# Editing a helical minibinder against a relaxase-like protein

The site on this relaxase/mobilization nuclease-like protein from Lacrimispora poses a problem of mixed chemistry. Its helices and loops present tyrosines, a tryptophan and aliphatic side chains among polar groups, so a binder has to cover greasy surface without stranding hydrogen-bond partners. All structures and binding outcomes here are computed, and none is measured in an experiment.

Target sequence: MANIIIVNQDYQNEDAIYDTINYVFGSEYYQYSGAVGLLWYPSLRQCQTDKVLGVNEIDSNIKYLADSFRAVKTAYNKLDGQQVVHIVVGFECKDIMNPTLAYIFAERFANYIGQRFQVIYGVHQGSDYSKYYLHVHFIINTISYVDGNRFYDRRGNYYDLGNAAKEIMPNAKWNVYKK

Starting binder, 63 residues: MPEYTARELLILEMIHFREARKNPAVARRYFPRASEPVISVKATLAEKKIAENPEEVAEVLAK

Co-folded model of the target and the binder:
Amino acid sequence: MANIIIVNQDYQNEDAIYDTINYVFGSEYYQYSGAVGLLWYPSLRQCQTDKVLGVNEIDSNIKYLADSFRAVKTAYNKLDGQQVVHIVVGFECKDIMNPTLAYIFAERFANYIGQRFQVIYGVHQGSDYSKYYLHVHFIINTISYVDGNRFYDRRGNYYDLGNAAKEIMPNAKWNVYKK
Amino acid sequence: MPEYTARELLILEMIHFREARKNPAVARRYFPRASEPVISVKATLAEKKIAENPEEVAEVLAK
């Protein structure tokens, strides 16, 4: 069983962009991570290398990514409201057993979202969403870099997310819900 | 052997955004989905970040 969980948090403060992205790259969960949106759409697999090397530049990278989200909002003068959408995808051990497979799923799912929205993701392991299983955090800009439309937090988009996940992993049973 | 680190990939993005404002062929090649207002604001951000990190940019360009 695999779950797509839309996180029910109030992310209206602009600090939420930096804070959620920083959480995704947090050293406590030493996992693979990446970013998708514009240039990096097919090639961001290498972001995990920076986490492995323990680079002093992680804060500068997170500031740039947060500034990049704000730049899209600025381009459309849509700086208000929810600053990010936070999605967690959780897997049972039988569906995804190692972080490399979780990263492959994450890259493909992020590429789907990234067709219209900037997204940052990271593979985590822990008890928050799966005690013994891997999960992936996705931090998504609420304003599209394509046309400035908002990322809608509603039932139609949930079905589209579920369908995209099913195309990537058709053998898993998928649930989509807000928590 | 990693080809590029995450930092190096972000620097490449900055370089390409700076050029994409000047050259529509660069915009079409690297940012085919991005709107012109986004390219303009991102190019301004890129110019600022490149100016702050000239040695890193030079190293990425040499790679």

At the start, binder helix 1 lies against target Leu44, Asn61 and Tyr64, a binder loop meets target Tyr145, and helix 3 covers target Ala71 through Tyr76. Each mutant is compared with the template, the best design so far. Its edits are carried forward only if it is predicted to bind better.

## E3M + Y30V

The predicted binding outcome for E3M + Y30V, relative to the template, is a large loss. Neither Glu3, in a binder loop, nor Tyr30, in helix 2, holds a steady target contact beforehand, yet the mutant cannot be placed reliably. The contacts offer no explanation.

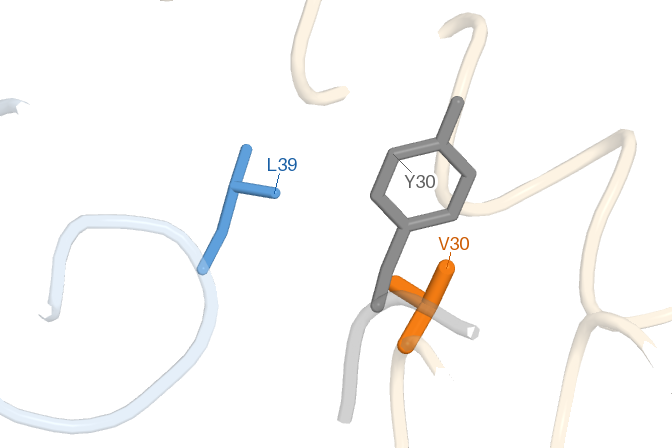
Y30V overlaid on the template's pose near target Leu39, with the old side chain gray, the new one orange and target residues blue. Only one of the repeated predictions is pictured each time, with dashes for its possible hydrogen bonds; the text goes by what most predictions agree on, which may be fewer bonds.

## L9Y + K42Y

L9Y + K42Y is predicted to render the binder less potent. In binder helix 1, Leu9 rests on target Leu44, whereas Tyr9 only grazes target Ser43. In helix 3, Tyr42 stays near target Ser68 and Ala71, as Lys42 does, and adds a hydrogen bond to target Gln118. However, binder Ser35 loses its backbone bond to target Tyr145, and binder Val38 leaves target Val72. The bulky ring may be unseating this end of the interface.

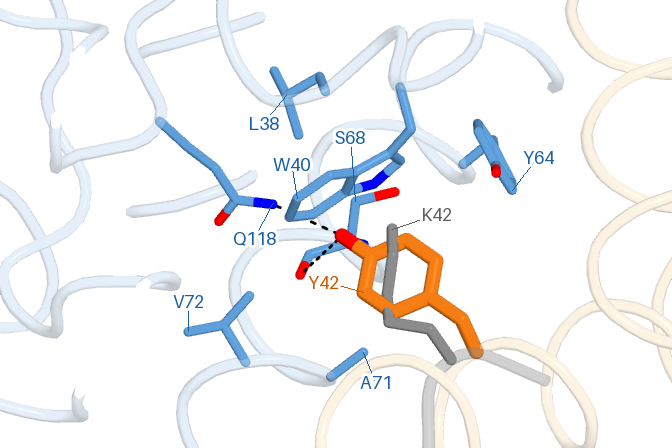
K42Y with target residues including Ser68, Ala71 and Gln118.

## R7W + L9F

For the R7W + L9F mutant, predicted affinity declines sharply. The edits remove binder Arg7, which hydrogen-bonds to target Ser60 and Asn61, and binder Leu9, the partner of target Leu44. No dependable pose emerges, so neither new ring can be judged separately.

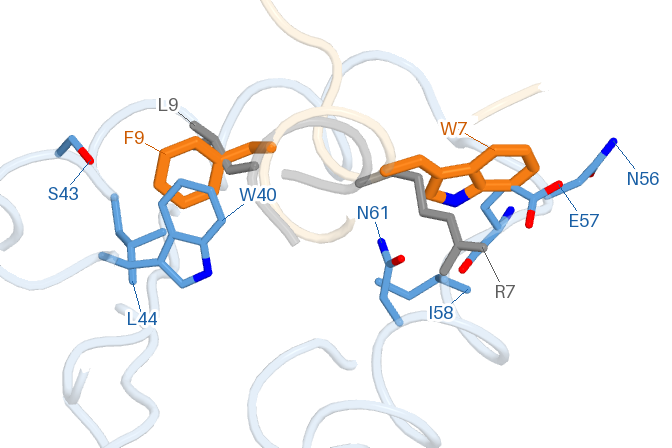
R7W + L9F overlaid on the template's pose near target Trp40, Leu44, Glu57 and Asn61.

## L10H + K49Y

L10H + K49Y seems to enhance predicted affinity, and the mutant becomes the template. Binder His10 keeps the packing of Leu10 against target Asn61 and Tyr64 and adds a hydrogen bond to Asn61, which binder Arg7 releases. An imidazole plausibly suits this spot because it offers both a flat face and polar nitrogens.

In helix 3, Tyr49 finds no steady partner, giving up the contact of Lys49 with target Tyr64 and its salt bridge to target Asp67. Binder His16 and Tyr30 now reach target Trp40. The gain belongs to the pair of edits.

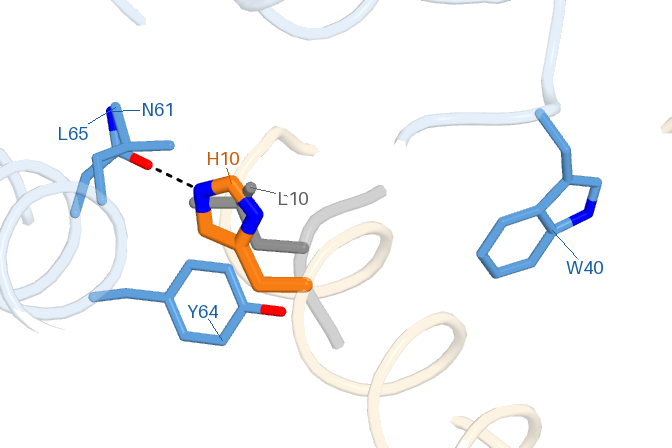
L10H with target Trp40, Asn61, Tyr64 and Leu65.

## R7W + L9Y

Against the new template, the predicted outcome for R7W + L9Y is a gain, and both edits are carried forward. Binder Arg7 offers only a hydrogen bond to target Ser60, whereas Trp7 spreads across target Ser60, Asn61 and Tyr64. Binder Tyr9 settles on target Leu44, where Leu9 by now merely brushes target Ser43.

The rings probably bury more surface. Each edit appeared earlier in a losing mutant, so their value seems to depend on the surrounding residues, perhaps including binder His10.

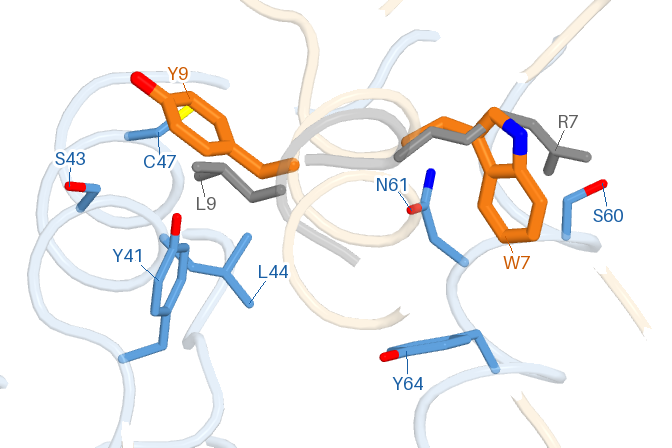
R7W + L9Y with target residues including Leu44, Ser60, Asn61 and Tyr64.

## A6P + S35P

A6P + S35P is expected to make the binder less potent. In helix 1, Ala6 hardly touches the target, while Pro6 lies along target Lys51 through Gly54. In the binder loop, Pro35 rests on target Tyr145 and Val146 but forfeits the hydrogen bonds of Ser35 to target Tyr76 and the Tyr145 backbone. Binder Arg33 also loses its packing. Proline has neither a hydroxyl nor a backbone NH, and its new contacts may not repay those losses.

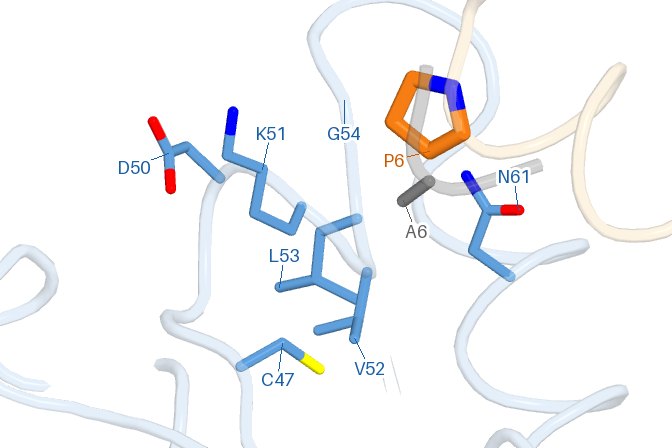
A6P with target residues including Lys51, Val52, Leu53 and Gly54.

## E13S + Y30K

For E13S + Y30K, computed affinity falls steeply. Glu13, in binder helix 1, hydrogen-bonds to target Tyr64. The shorter Ser13 turns instead to target Trp40 and the Tyr41 backbone. Binder Lys30 gives up the packing of Tyr30 on target Tyr41 and only skims target Pro42. Binder His10 also loses packing on target Asn61 and Leu65, suggesting that helix 1 shifts.

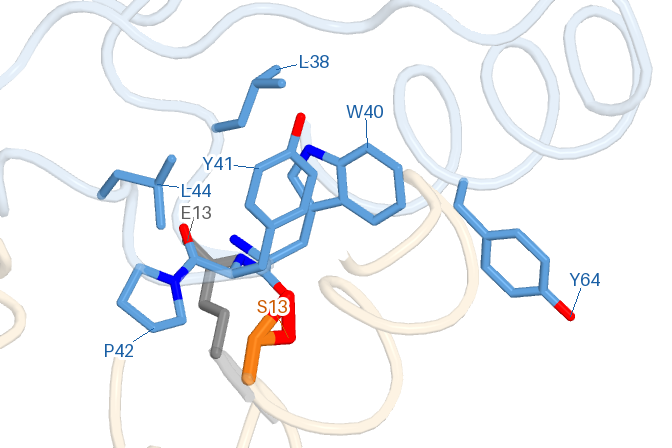
E13S with target residues including Trp40, Tyr41 and Tyr64.

## Y9T + E13N

Y9T + E13N seems to diminish predicted affinity greatly. Binder Thr9 lacks the reach of Tyr9 and no longer covers target Leu44. Binder Asn13 behaves like Ser13, trading target Tyr64 for Trp40 and the Tyr41 backbone. Binder His10 again loses packing on target Asn61 and Leu65, so the cost may spread beyond the edited positions.

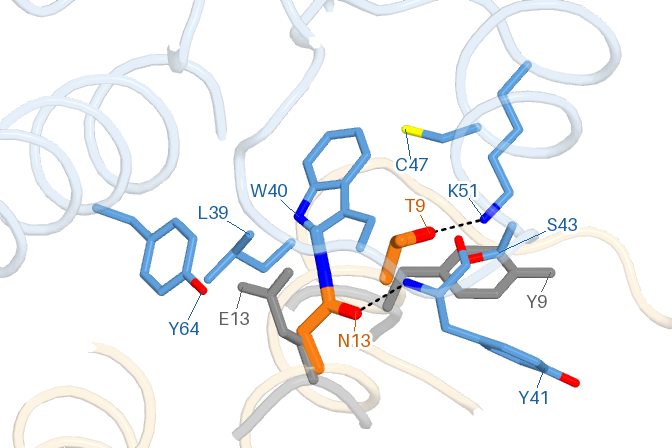
Y9T + E13N with target residues including Trp40, Tyr41, Cys47 and Tyr64.

## F17Y + V38L

The modelled outcome for F17Y + V38L is a large loss. Phe17, in binder helix 1, leans on target Trp40, but Tyr17 has no lasting contact. Binder Val38 nests among target Val72, Tyr76 and Tyr145, whereas Leu38 moves toward target Ala71 and Ala75, away from both tyrosines. Binder Ser35 loses its bonds to the target Tyr145 backbone, perhaps because leucine is too long for the recess next door.

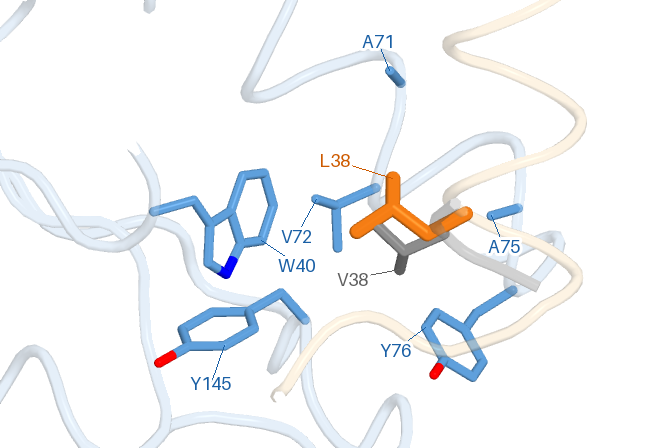
V38L with target residues including Ala71, Val72, Ala75, Tyr76 and Tyr145.

## F17M + S35N

F17M + S35N renders the binder far less potent in the prediction. Binder Met17 replaces the ring that meets target Trp40, and binder Asn35 replaces the small hydroxyl side chain beside target Tyr76 and Tyr145. The pose is too uncertain to show which edit matters more.

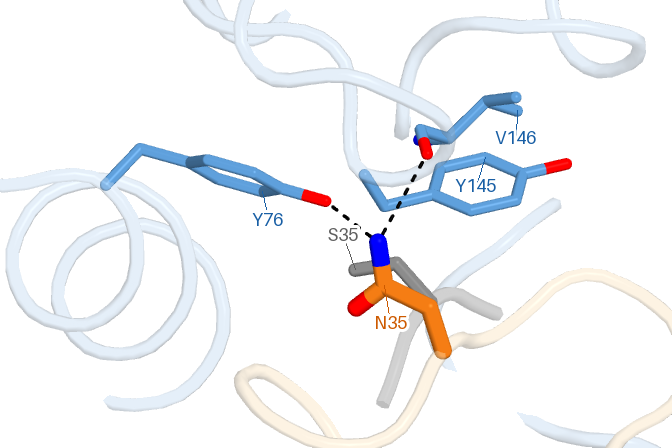
S35N with target Tyr76, Tyr145 and Val146.

## Y9H + Y30L

For Y9H + Y30L, predicted affinity declines. Binder His9 only brushes target Tyr41 and Leu44, and binder Leu30 only brushes target Trp40. The tyrosines they replace lie against target Leu44 and Tyr41 respectively, so the smaller side chains probably leave this patch less well covered.

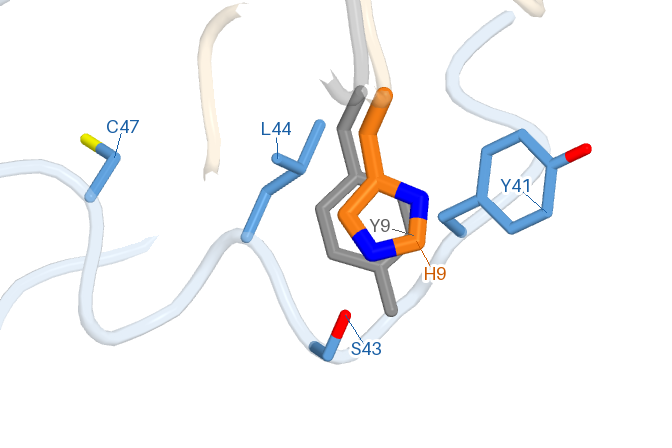
Y9H with target Tyr41, Ser43, Leu44 and Cys47.

## W7R + H10A

W7R + H10A seems to reduce computed affinity markedly. Binder Arg7 recovers its hydrogen bond to target Ser60 but not the broad contact of the indole. Binder Ala10 retains only target Tyr64, losing the bond to Asn61 and the packing on Asn61 and Leu65. Together, the edits appear to uncover much of this target helix.

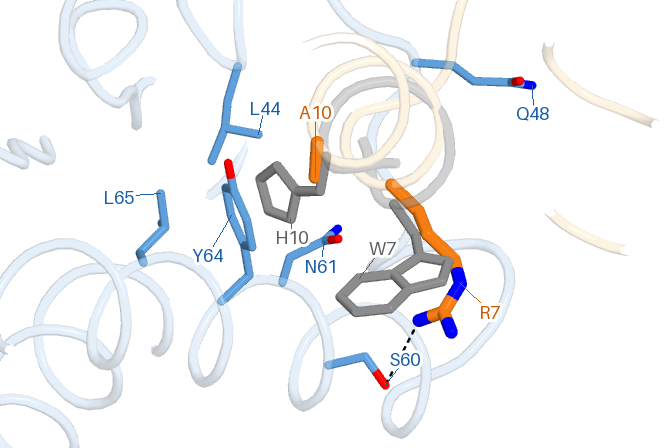
W7R + H10A with target residues including Ser60, Asn61, Tyr64 and Leu65.

## H10F + E13D

The predicted outcome for H10F + E13D is a heavy loss, with no trustworthy pose. Binder Phe10 cannot make the histidine's hydrogen bond to target Asn61. Binder Asp13 keeps the glutamate's charge but is a carbon shorter, and may not reach target Tyr64. This mutant cannot separate those possibilities.

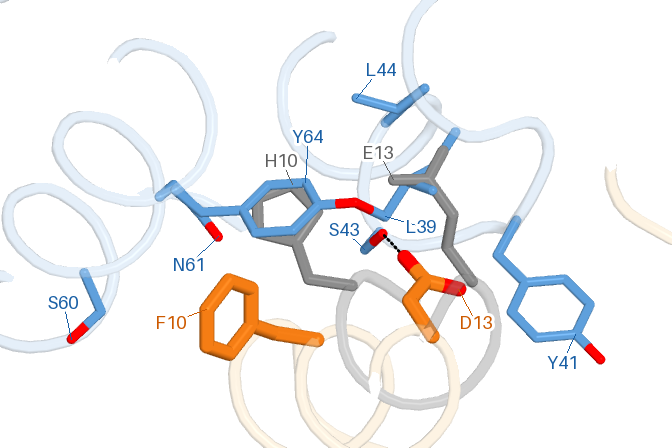
H10F + E13D with target residues including Leu44, Asn61 and Tyr64.

## S35Q + L45E

S35Q + L45E is predicted to leave the binder much less potent. Binder Gln35 brings a long amide to the serine's place beside target Tyr76 and Tyr145. In helix 3, Glu45 introduces a charge where Leu45 lightly touches target Ala71. Either could be disruptive, but the mutant has no reliable placement from which to judge.

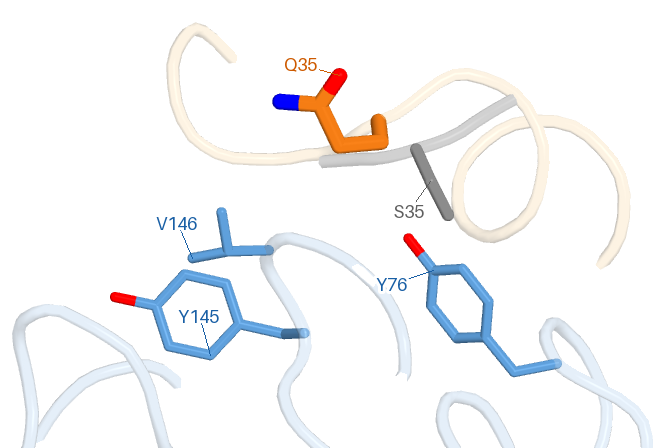
S35Q with target Tyr76, Tyr145 and Val146.

## A6I + V41E

For A6I + V41E, modelled affinity drops sharply, and the pose is again unresolved. Binder Ile6 adds bulk where Ala6 skims target Cys47, Leu53 and Asn61. In helix 3, Val41 covers target Ala71 and Ala75, whose methyl groups would offer the carboxylate of Glu41 no polar partner. That mismatch is a plausible contributor.

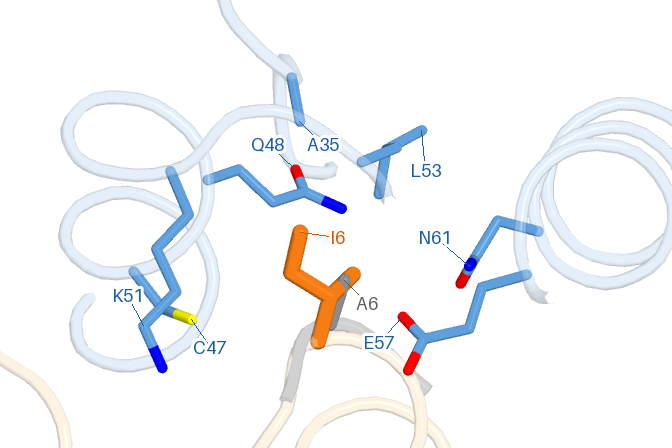
A6I overlaid on the template's pose near target Cys47, Leu53, Glu57 and Asn61.

## A6P + H16K

A6P + H16K seems to diminish predicted affinity. This time binder Pro6, like Ala6, makes only glancing contacts. In helix 1, His16 hydrogen-bonds to target Tyr41, whereas Lys16 lies against target Trp40. The lost bond may matter, although proline could also strain the start of the helix.

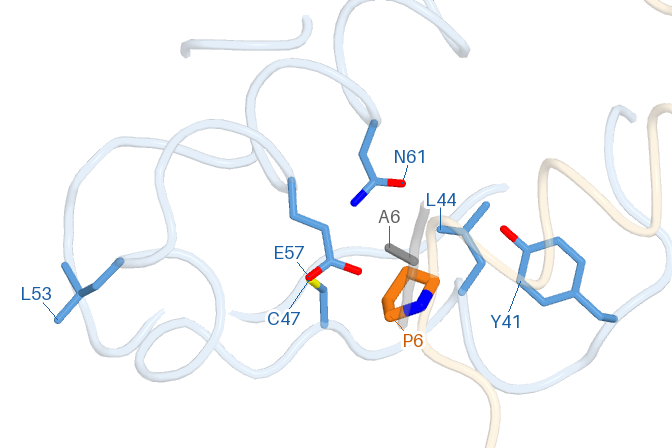
A6P with target residues including Leu44, Cys47 and Asn61.

## H10F + P37K

The predicted outcome for H10F + P37K is a wash, so the template stays. Binder Phe10 loses the hydrogen bond to target Asn61 but keeps the histidine's packing and adds target Leu44. In helix 3, Lys37 rests on target Tyr76, which Pro37 scarcely reaches. Binder Lys42 and Tyr49 gain contact with target Tyr64, while binder Ser35 loses a bond to the target Tyr145 backbone.

Extra packing may offset the lost polar contacts. Phenylalanine is tolerated here, which points toward E13D in the earlier H10F + E13D loss.

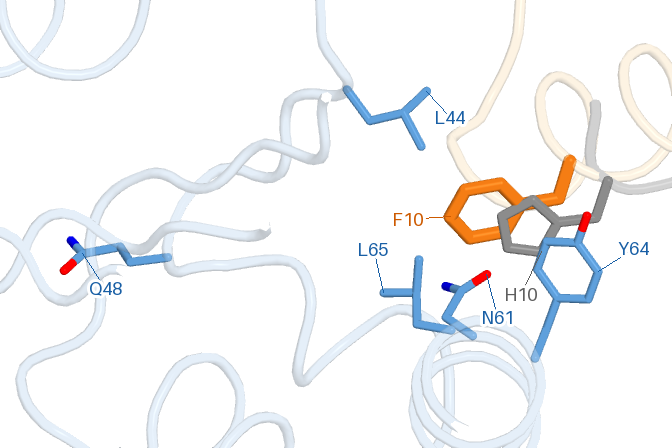
H10F with target residues including Leu44, Asn61, Tyr64 and Leu65.

## E13N + A34I

E13N + A34I is expected to make the binder far less potent. Binder Asn13 keeps a hydrogen bond to target Tyr64 and adds contacts with target Leu39 and Trp40. In the binder loop, Ile34 sits on target Tyr145, which Ala34 only grazes. Binder His10 loses target Leu65, but the contacts do not explain so large a loss. Bonding to Tyr64 is evidently not enough by itself.

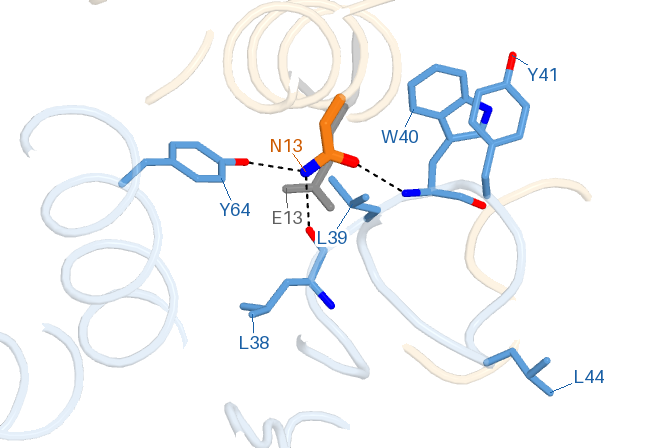
E13N with target residues including Leu39, Trp40 and Tyr64.

## The resulting design

The best design carries R7W + L9Y + L10H + K49Y. It is predicted to bind far better than the start, and its modelled interface is confident.

Final sequence: MPEYTAWEYHILEMIHFREARKNPAVARRYFPRASEPVISVKATLAEKYIAENPEEVAEVLAK

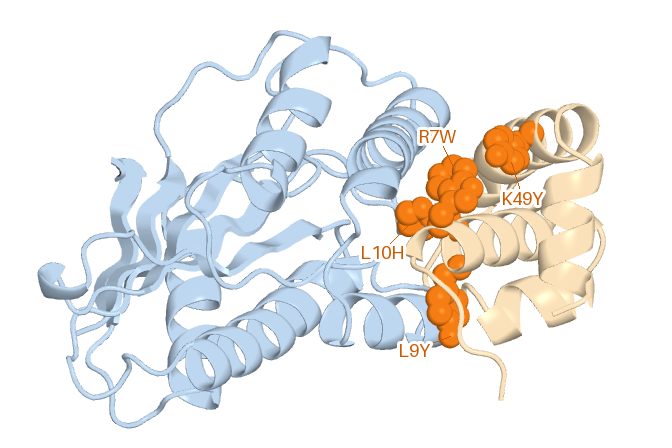
The final complex, with the target pale blue, the binder pale orange and the side chains that differ from the start as orange spheres.

## What this target wants

Because every mutant carries two edits, these preferences are inferences. On binder helix 1, the predictions favor rings working together: Trp7 across target Ser60, Asn61 and Tyr64, Tyr9 on target Leu44, and His10 against target Asn61, Tyr64 and Leu65, with phenylalanine a possible alternative at 10. They also favor keeping binder Glu13 beside target Tyr64, since every mutant that shortens it fares much worse. Binder His16, Phe17 and Tyr30 supply rings for target Trp40 and Tyr41.

At the other end, the predictions favor compact side chains. Binder Ser35 bonds to target Tyr76 and Tyr145, with binder Arg33 alongside. Binder Val38 and Val41 fit the nonpolar surface around target Ala71, Val72 and Ala75, and binder Lys42 bonds to target Ser68. The starting salt bridge to target Asp67 appears dispensable.

The predictions disfavor mutants that shrink the helix 1 rings, replace Ala6 or Ser35, enlarge Val38 or Lys42, or put an acid at binder position 41 or 45. They favor preserving both ends of the interface, since new local contacts often accompany a predicted loss when existing ones give way.